# Shaping a nanobody against a SnoaL-like domain protein

The target is a SnoaL-like domain protein from Congregibacter: MMRATVFGLCLQLVSVTAFGACPDDSVAARYLRAIETMNWSQMEALLADDASYSDPTMTYFDREPIQLVGSANIVDFWRSGAEESGTNKISYTTTGCFETAGYFLVNLDIDVRVAGTYWNVNKDWISLPGKVVSIVRVTDGRVSEHHDYVEYSAADSTVKQLQKQYGALKK

The starting nanobody is: QVQLQESGGGLVQAGGSLRLSCVASGRTSFLSEMVWFRQAPGKERKFVAAISYRSTDYAESVKGRFTISRDNAKNTVHLQMNSLKPEDTAVYYCHSERLFSSVEYWGKGTQVTVSS

Predicted complex (target, then binder):
Amino acid sequence: MMRATVFGLCLQLVSVTAFGACPDDSVAARYLRAIETMNWSQMEALLADDASYSDPTMTYFDREPIQLVGSANIVDFWRSGAEESGTNKISYTTTGCFETAGYFLVNLDIDVRVAGTYWNVNKDWISLPGKVVSIVRVTDGRVSEHHDYVEYSAADSTVKQLQKQYGALKK
Amino acid sequence: QVQLQESGGGLVQAGGSLRLSCVASGRTSFLSEMVWFRQAPGKERKFVAAISYRSTDYAESVKGRFTISRDNAKNTVHLQMNSLKPEDTAVYYCHSERLFSSVEYWGKGTQVTVSS
């Protein structure tokens, strides 16, 4: 009776420590904030020189998975993508952060504001909400791996709705 | 930003083979499918073949004779052209566009001439 009650209380204390955001001072949190603020120099400084980046979910668009090696190549990819799409805001809302053995599994609600023309929408600026799972590996105080898993079907559906509402630019 | 460069064109007798290559360079990560078009003198550009990550597509006039393939390590797409006919004589262009954008990329073209 009393032992079962104490055991249940211990389980409640463990569940109260459920994960929310990554610790603010963690390398993973600082890295994701660098991306969110488009601080490319800080992003590069937090990456290991031989870091890897991947996004296998790009195959939703019938495209090769993204696979990159090297901090400069990773930053060039992110910077050029933001420049070409006219990205002027990236919002990350961390809905979960779970760490073990230097791996940070991060659940993100994202919103990206981009030029409508990039997405064939007749509106100057559009917002694309979405969900992302990011895996960030920290080794020796730097990000050694970054893997994104992106819900591209949601972005695609949003773009189609916006094209219906505002019109498309090409046939 | 993105440059497409074709190679492998030339003169060949009917029934012969050629292999075209298209090398993509620059910021290629958001390119759509890669497409071969051809343009005979005085005619409109016409679709030949396309390749994406999981699929290929061909114009009816080239099915069974042409094969499109990809070497991801070299950002290169190939068009193997077998059983060539004089009607295949054209400038062959490599084409792609950025996903969800009006931005198109074209190579400068490579001449294929098939003699009788």
């Amino acid at each position: 009776m009393m032992r079962a009650t104490v055991f249940g209380l211990c389980l409640q204390l463990v569940s109260v420590t459920a994960f929310g955001a990554c610790p603010d001072d963690s390398v993973a949190a600082r890295y994701l904030r660098a991306i969110e603020t488009m601080n490319w120099s800080q992003m590069e400084a937090l990456l290991a020189d031989d870091a890897s980046y991947s996004d296998p979910t790009m195959t939703y668009f019938d495209r090769e998975p993204i696979q990159l090696v090297g901090s400069a190549n990773i930053v060039d990819f992110w910077r050029s993508g933001a420049e070409e799409s006219g990205t002027n805001k990236i919002s990350y809302t961390t809905t979960g952060c779970f760490e073990t053995a230097g791996y940070f599994l991060v659940n993100l609600d994202i919103d990206v504001r981009v030029a409508g023309t990039y997405w064939n929408v007749n509106k100057d600026w559009i917002s694309l909400p979405g969900k992302v799972v990011s895996i960030v590996r920290v080794t020796d105080g730097r990000v050694s791996e970054h893997h994104d898993y992106v819900e591209y079907s949601a972005a695609d559906s949003t773009v189609k709705q916006l094209q219906k509402q505002y019109g498309a630019l090409k046939k | 930003q993105v440059q497409l460069q074709e190679s492998g064109g030339g003169l060949v007798q009917a029934g012969g083979s050629l292999r075209l290559s298209c090398v993509a360079s620059g910021r290629t990560s958001f390119l759509s499918e890669m497409v071969w078009f051809r343009q005979a003198p005085g005619k409109e550009r016409k679709f030949v073949a396309a390749i994406s990550y999981r699929s290929t597509d061909y114009a009816e006039s080239v099915k069974g004779r042409f094969t499109i393939s990809r070497d991801n390590a070299k950002n290169t797409v190939h068009l193997q052209m077998n059983s060539l006919k004089p009607e295949d004589t054209a400038v062959y262009y490599c084409h792609s566009e950025r996903l969800f954008s009006s931005v198109e990329y074209w190579g400068k073209g490579t001449q294929v001439t098939v003699s009788s």

The site combines charged and nonpolar surfaces. The target's Asp62, Arg63 and Glu64 form a loop, flanked by helical Met58, Thr59 and Phe61 and by strand residues Ile66 and Leu68. A helical stretch presents Asp76, Phe77, Ser80, Gly81 and Glu84, while Tyr118, Trp119 and Tyr152 join Phe61 in an aromatic patch near Asp156.

Residues are numbered sequentially along each chain, without an antibody numbering scheme. All structures and outcomes here are computed, with a model's assessment of the interface deciding each comparison in place of an experiment. Each round starts from the working design, the best so far, and is compared with it.

## The three binding loops

Round 1 makes Ser29Phe and Phe30Asp in the binder's CDR1, with Ser52Arg and Tyr53Arg in CDR2, and gives a poorer predicted binder. The model cannot place either this variant or the starting nanobody reliably, so contacts offer no explanation. The starting sequence remains the working design.

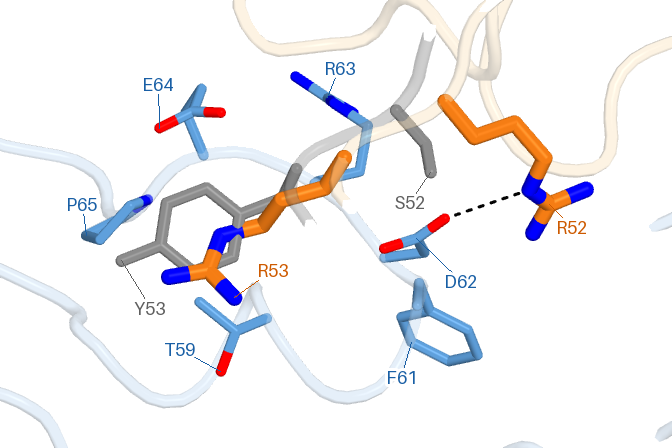
Tyr53Arg and Ser52Arg near target Phe61, Asp62, Arg63 and Glu64, with old side chains gray, new ones orange and target residues blue. In every panel, a dashed line is a polar contact in that particular model; the text follows the consensus of the predictions, so the two can differ.

Round 2 combines Ser29Trp, Phe30Trp and Ser52His with Phe100Trp in CDR3, and gives a better predicted binder. A defined pose emerges. Binder Trp29 lies against target Leu68, Asp76 and Phe77, while binder Trp30 covers target Phe77, Gly81 and Glu84 and hydrogen-bonds to Ser80. The binder's His52 meets target Asp62, and its Trp100 rests on target Phe61 and Trp119. Broad rings plausibly suit these surfaces, especially where glycine leaves room on the helix, although no single change can be credited. All four are carried forward.

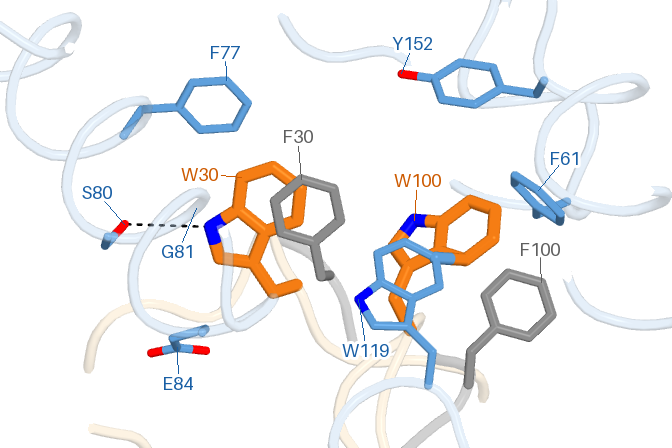
Phe100Trp and Phe30Trp with target Phe61, Phe77, Ser80, Gly81, Glu84 and Trp119.

In round 3, Ser55Thr in CDR2 leaves predicted affinity about the same. Either residue hydrogen-bonds to target Asp62, which suggests that the extra methyl group is tolerated but adds little. The working design keeps serine.

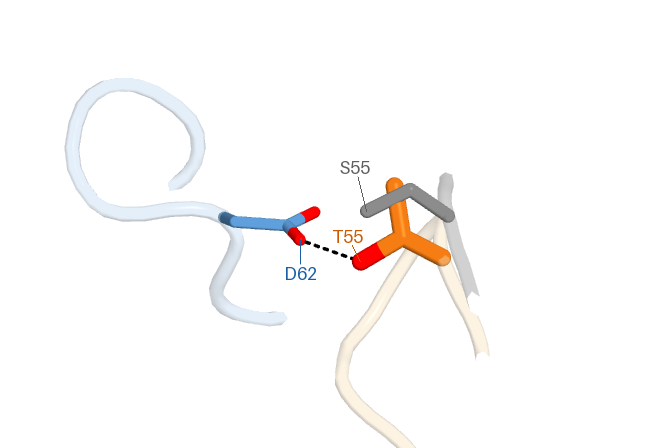
Ser55Thr beside target Asp62.

## CDR3, CDR1 and their aromatic partners

Round 4 introduces Thr28Lys and Ser32Thr in CDR1 and Ser101Gly and Ser102Lys in CDR3, and predicted affinity decreases. In the working design, binder Thr28 and Ser32 only graze target Arg63. Binder Ser101 touches target Tyr118 and shares a backbone hydrogen bond with it, and binder Ser102 meets target Lys170. The variant has no dependable placement and is dropped. Lysines near positive target residues, or a loop loosened by glycine, could be responsible.

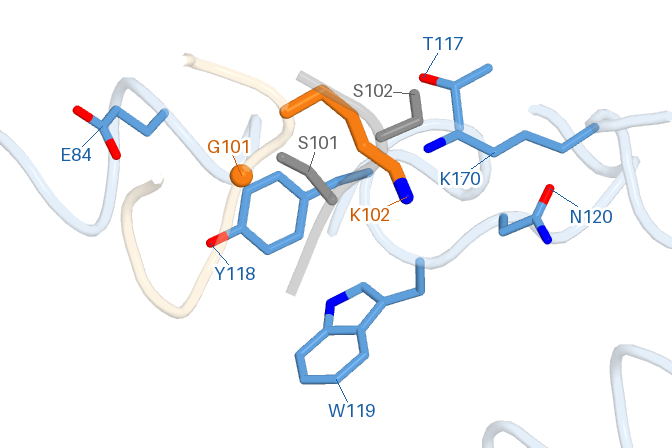
Ser102Lys and Ser101Gly near target Glu84, Tyr118, Trp119 and Lys170.

With Trp100Pro alone, in round 5, the nanobody is less likely to bind, by the model. The indole that lay against target Phe61 and Trp119 is gone, and the pose becomes uncertain. Proline is smaller and restricts the backbone, and the loops as they stand apparently cannot absorb that exchange. The change is set aside.

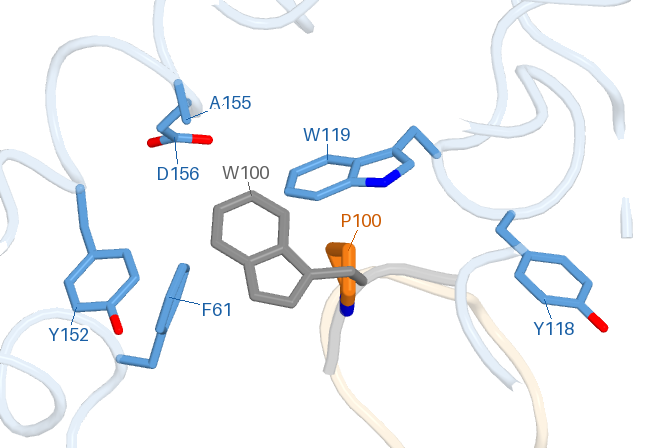
Trp100Pro with target Phe61, Tyr118, Trp119, Tyr152 and Asp156.

Round 6 tries Leu99Ile in CDR3, with no appreciable difference in predicted binding. Leucine touches target Phe61 and Arg63, whereas isoleucine, equally large but branched nearer the backbone, retains only Arg63. The lost contact seems to cost little here, and the working design stays as it is.

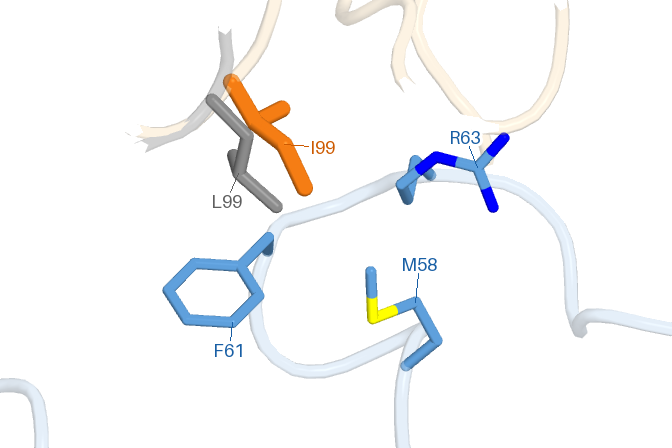
Leu99Ile beside target Met58, Phe61 and Arg63.

Round 7 makes Trp30Met in CDR1, and the variant is predicted to bind more weakly. Tryptophan spans target Phe77, Gly81 and Glu84 and hydrogen-bonds to Ser80, but with methionine the model finds no settled arrangement. Methionine is also hydrophobic, so the likely deficit is the flat ring and its hydrogen-bond donor. Tryptophan stays.

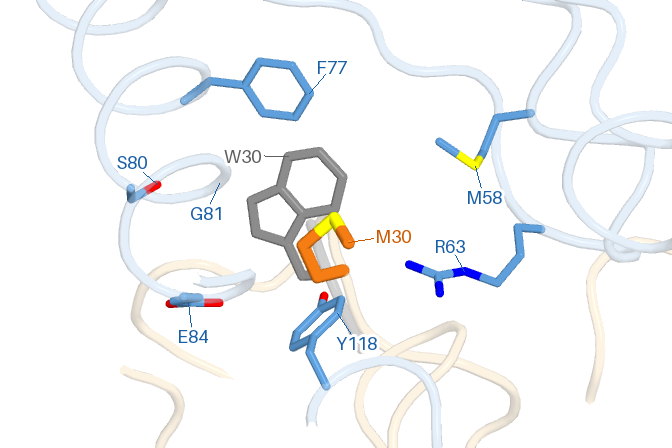
Trp30Met with target Met58, Phe77, Ser80, Gly81 and Glu84.

Thr28Ser and Ser32Gly, the CDR1 changes of round 8, yield a poorer predicted binder and are not kept. Both original residues make only glancing contact with target Arg63, yet trimming them leaves the pose unresolved. Those contacts hardly explain the result, though an effect on loop shape is possible.

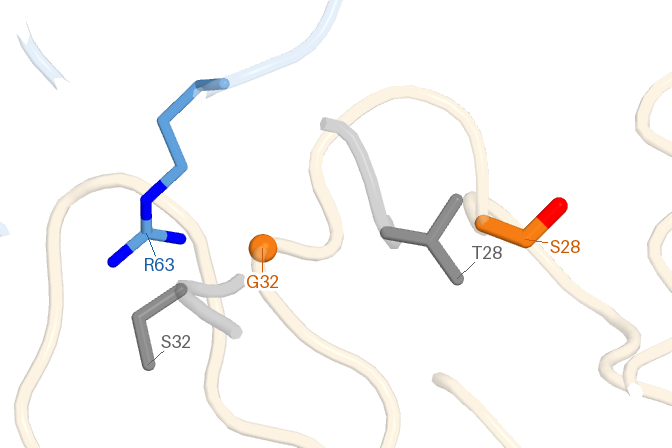
Ser32Gly and Thr28Ser near target Arg63.

## Around the target's aspartates

Round 9 brings together Arg27Asn, His52Arg, Ser55His and Trp100Tyr, and predicted affinity is essentially unchanged. Binder position 27 gives up its salt bridge to target Asp76 and merely brushes Ser80 and Glu84, while the new Arg52 gains a salt bridge to target Asp62. Binder His55 preserves the hydrogen bond to that aspartate, and binder Tyr100 still meets target Phe61 and Trp119. Gain and loss may cancel. None of the changes is retained.

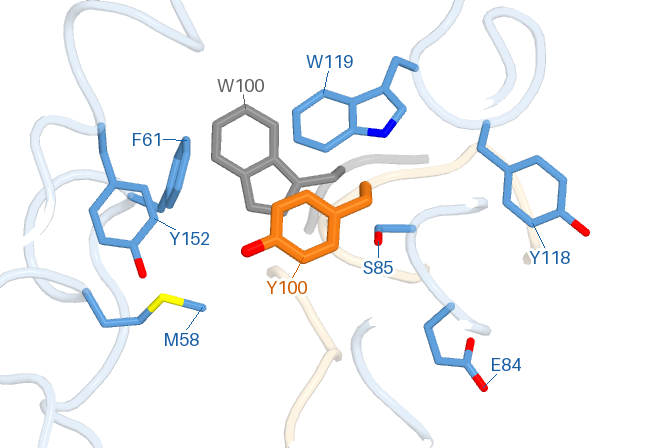
Trp100Tyr among target Met58, Phe61, Tyr118, Trp119 and Tyr152.

Round 10 makes Trp29Tyr, Glu33Pro, His52Gly and Trp100Pro, and the nanobody is predicted to bind more tightly. Binder Tyr29 stays against target Phe77 and hydrogen-bonds to Asp76 and Ser80. Binder Pro33 touches target Asp62, where glutamate had no stable partner, and binder Gly52 hardly reaches it. Removing a negative charge near that aspartate may help.

Binder Pro100 now contacts target Phe61 and Trp119. The neighbouring Ser101 trades its contact and backbone bond with target Tyr118 for contacts with Ser85 and Trp119, and the binder's framework Arg70 loses a salt bridge to target Glu64. Since Trp100Pro alone was unfavorable, its effect probably depends on the accompanying changes or is outweighed by them. All four enter the working design.

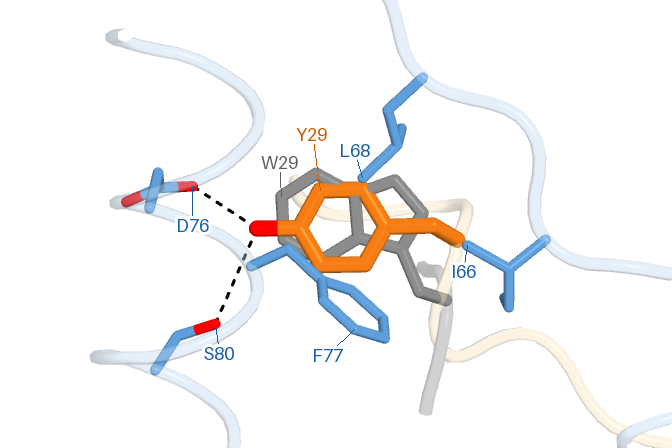
Trp29Tyr with target Ile66, Leu68, Asp76, Phe77 and Ser80.

In round 11, Leu99Ile is paired with Ser102Arg in CDR3, and predicted affinity increases. Binder Ile99 reaches target Met58 and Arg63 as well as Phe61, which leucine already touched. Binder position 102 exchanges backbone hydrogen bonds to target Tyr118 and Lys170, and contact with Trp119, for contact with Phe61 and a salt bridge to Asp156. Elsewhere, binder Arg70 regains target Glu64, binder Tyr29 gains target Leu68 but loses its bond to Ser80, and binder Ser101 leaves target Ser85.

Arginine is an appealing explanation, since it can lie along a ring while pairing with a carboxylate. However, Leu99Ile was tried alone only in a different background, so the credit cannot be divided. Both changes are kept.

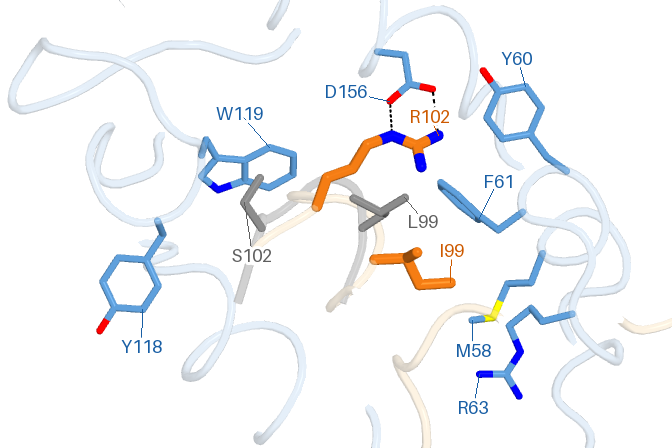
Ser102Arg and Leu99Ile with target Met58, Phe61, Arg63, Trp119 and Asp156.

## The helical face and the charged loop

Round 12 puts Tyr29Leu and Leu31Trp into CDR1, giving a much poorer predicted binder. Binder Tyr29 had contacted target Leu68, Asp76 and Phe77, hydrogen-bonding to Asp76 and, through its backbone, to Arg63. Binder Leu31 had only skimmed that arginine. The variant cannot be placed with confidence and is discarded. Leucine lacks tyrosine's ring and hydroxyl, and tryptophan may crowd the loop, so either change could contribute.

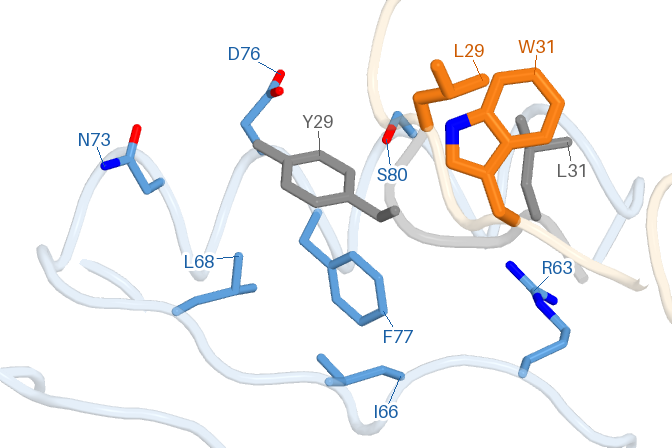
Tyr29Leu and Leu31Trp near target Arg63, Leu68, Asp76 and Phe77.

After Tyr29Phe, Trp30Phe, Tyr53Ala and Arg98Ile in round 13, the nanobody is far less likely to bind, by the model. No reliable pose remains. The phenylalanines lack the groups that hydrogen-bond to target Asp76 and the backbone of Phe77. Alanine removes a ring that lay along target Thr59, Arg63, Glu64 and Pro65, and isoleucine cannot reproduce arginine's salt bridge to target Glu84 or its bond to the Gly81 backbone. These losses cannot be separated, but they suggest that nonpolar character alone is insufficient. The working design stands.

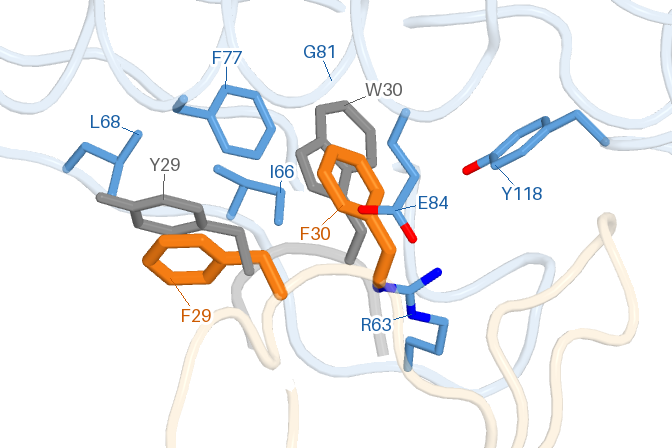
Tyr29Phe and Trp30Phe with target Ile66, Leu68, Phe77, Gly81 and Glu84.

Round 14 applies Arg27Lys, Gly52Arg, Tyr53Lys and Ile99Phe, and predicted affinity decreases sharply. The changes affect the salt bridge to target Asp76, the close fit of CDR2 around target Asp62, and the contacts with target Met58, Phe61 and Arg63. With the new pose uncertain, the cause is unclear, though added bulk at binder positions 52 and 99 is a candidate. Extra positive charge near the acidic residues is evidently no guarantee of improvement, and nothing is carried forward.

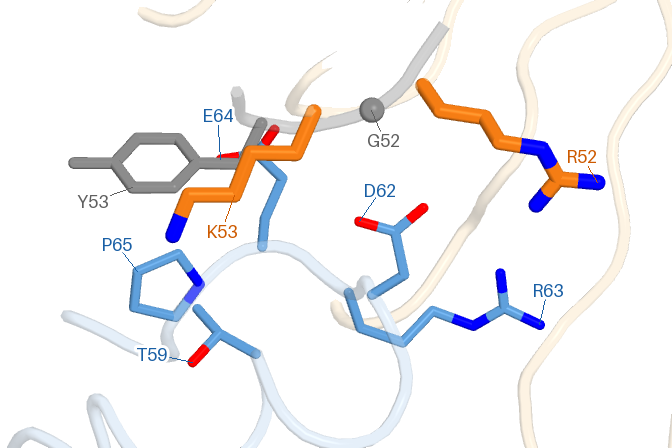
Tyr53Lys and Gly52Arg beside target Thr59, Asp62, Arg63, Glu64 and Pro65.

Round 15 pairs Pro33Asp with Arg98Ser, and the result is predicted to bind much more weakly. Binder Asp33 loses proline's contact with target Asp62. Binder Ser98 scarcely reaches target Glu84, forfeiting the salt bridge and the bond to Gly81. The binder's Arg70 and Arg102 also let go of target Glu64 and Phe61, respectively, and new contacts, including a salt bridge from binder Arg27 to target Glu83, do not compensate. Both changes make the binder more negative near target carboxylates, a plausible penalty. Neither is kept.

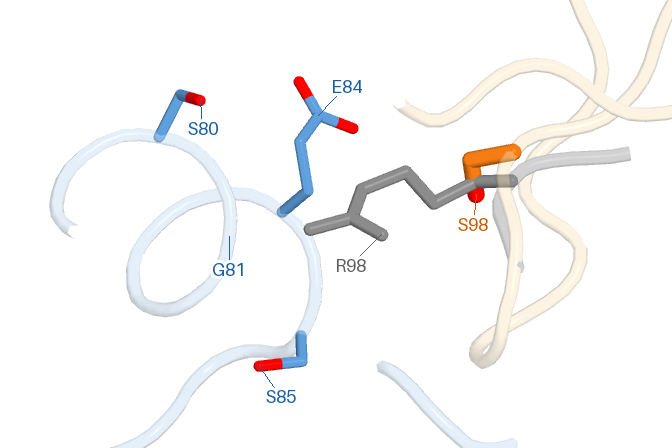
Arg98Ser with target Ser80, Gly81, Glu84 and Ser85.

Round 16 makes the single CDR2 change Tyr53Leu, and the result is a much better predicted binder. Leucine preserves the backbone hydrogen bonds to target Asp62 and the contacts with Thr59, Arg63 and Glu64, while leaving Pro65 and settling against Asp62 itself. Binder Tyr29 also gains target Ile66, and binder Arg27 loses target Ser80. A compact nonpolar side chain may seat better against this loop, although such modest contact differences do not fully explain so large a gain. Leucine joins the working design.

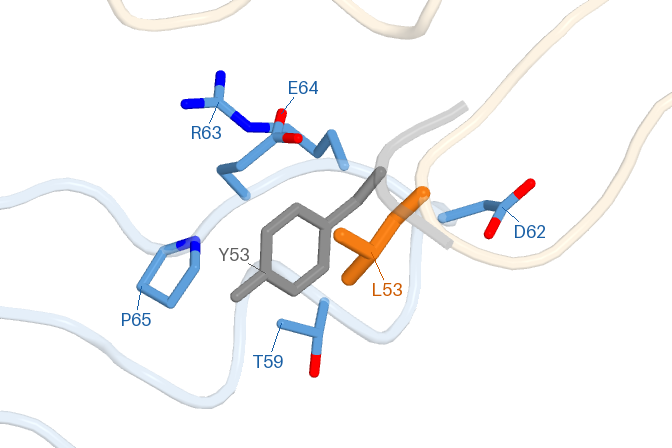
Tyr53Leu beside target Thr59, Asp62, Arg63, Glu64 and Pro65.

## The aromatic patch and its surroundings

Round 17 combines Gly52Asn, Ser55Gly, Pro100Met and Ser101Asp, and predicted affinity decreases greatly. Neither altered CDR2 position holds a lasting contact, so the hydrogen bond from binder Ser55 to target Asp62 disappears. Binder Met100 keeps target Phe61 and Trp119 but exchanges Tyr152 for Tyr118, and binder position 101 moves from target Trp119 to Tyr118. The pose shifts, and binder Tyr29 parts from target Asp76. The cost may therefore be spread across the interface. The variant is dropped.

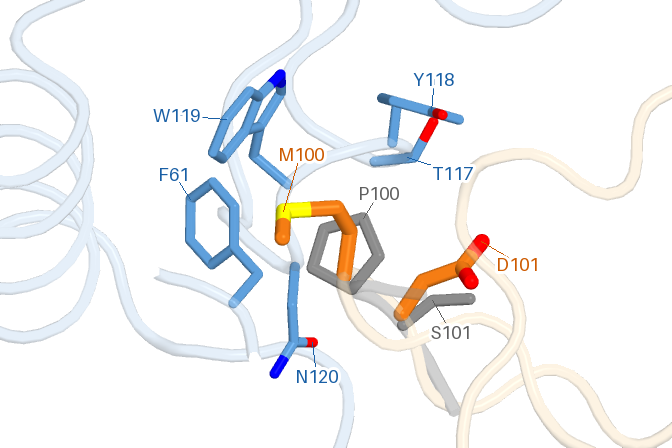
Pro100Met and Ser101Asp near target Phe61, Tyr118 and Trp119, with the old binder laid onto the new pose.

Round 18 makes Tyr29His, Pro33Glu, Arg98Ile and Pro100Phe, and the model finds the nanobody far less likely to bind. Binder His29 retains target Phe77 and the backbone bond to Arg63 but loses Ile66, Leu68 and Asp76. Binder Glu33 finds no steady partner, and binder Ile98 touches target Glu84 without arginine's polar bonds. Binder Phe100 misses target Tyr152, while binder Arg102 loses target Phe61 and Asp156. Poorer pairing with the acidic residues is a reasonable inference, but no change is isolated. The working design is retained.

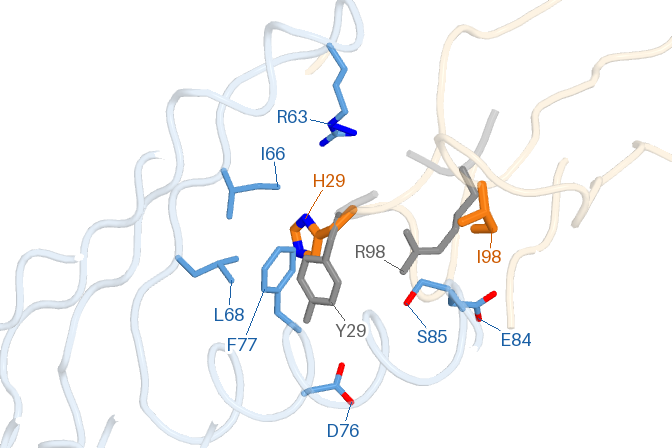
Tyr29His and Arg98Ile with target Arg63, Ile66, Leu68, Asp76, Phe77 and Glu84.

## The interface as a whole

The best design overall comes from round 16 and is a far better predicted binder than the start, with a confidently modelled interface. It carries Ser29Tyr, Phe30Trp, Glu33Pro, Ser52Gly, Tyr53Leu, Leu99Ile, Phe100Pro and Ser102Arg.

Its sequence is: QVQLQESGGGLVQAGGSLRLSCVASGRTYWLSPMVWFRQAPGKERKFVAAIGLRSTDYAESVKGRFTISRDNAKNTVHLQMNSLKPEDTAVYYCHSERIPSRVEYWGKGTQVTVSS

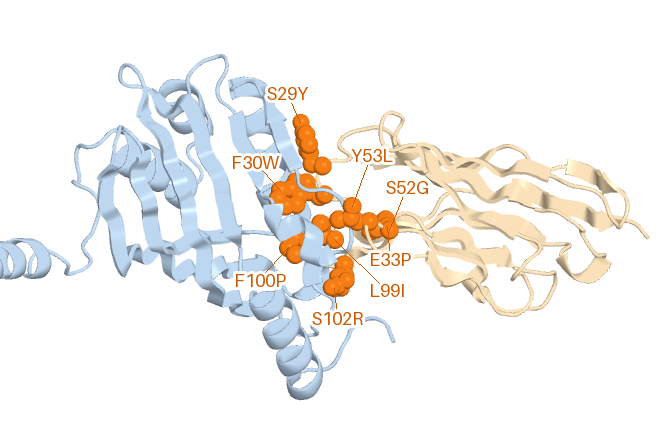
The final complex, with the target pale blue, the binder pale orange and side chains that differ from the start as orange spheres.

Against the target's helix around Phe77, the predictions favor aromatic side chains that can also donate hydrogen bonds, as binder Tyr29 and Trp30 do. Against the charged loop they favor leucine at binder position 53, with its backbone and a donor at position 55 engaging target Asp62. Single changes support Trp30 and Leu53 directly, whereas most other preferences rest on combined changes and modelled contacts.

Around target Phe61, the predictions favor nonpolar contact from an aliphatic residue at binder position 99 and a ring at 100, where proline serves only in a suitable context. Binder arginines 27, 70, 98 and 102 pair with target Asp76, Glu64, Glu84 and Asp156, respectively. The predictions disfavor combinations that put an acid at binder position 33, remove Arg98, or strip the donor-bearing rings from positions 29 and 30. Positive charge appears useful where it reaches a particular carboxylate without disturbing the fit of the loops.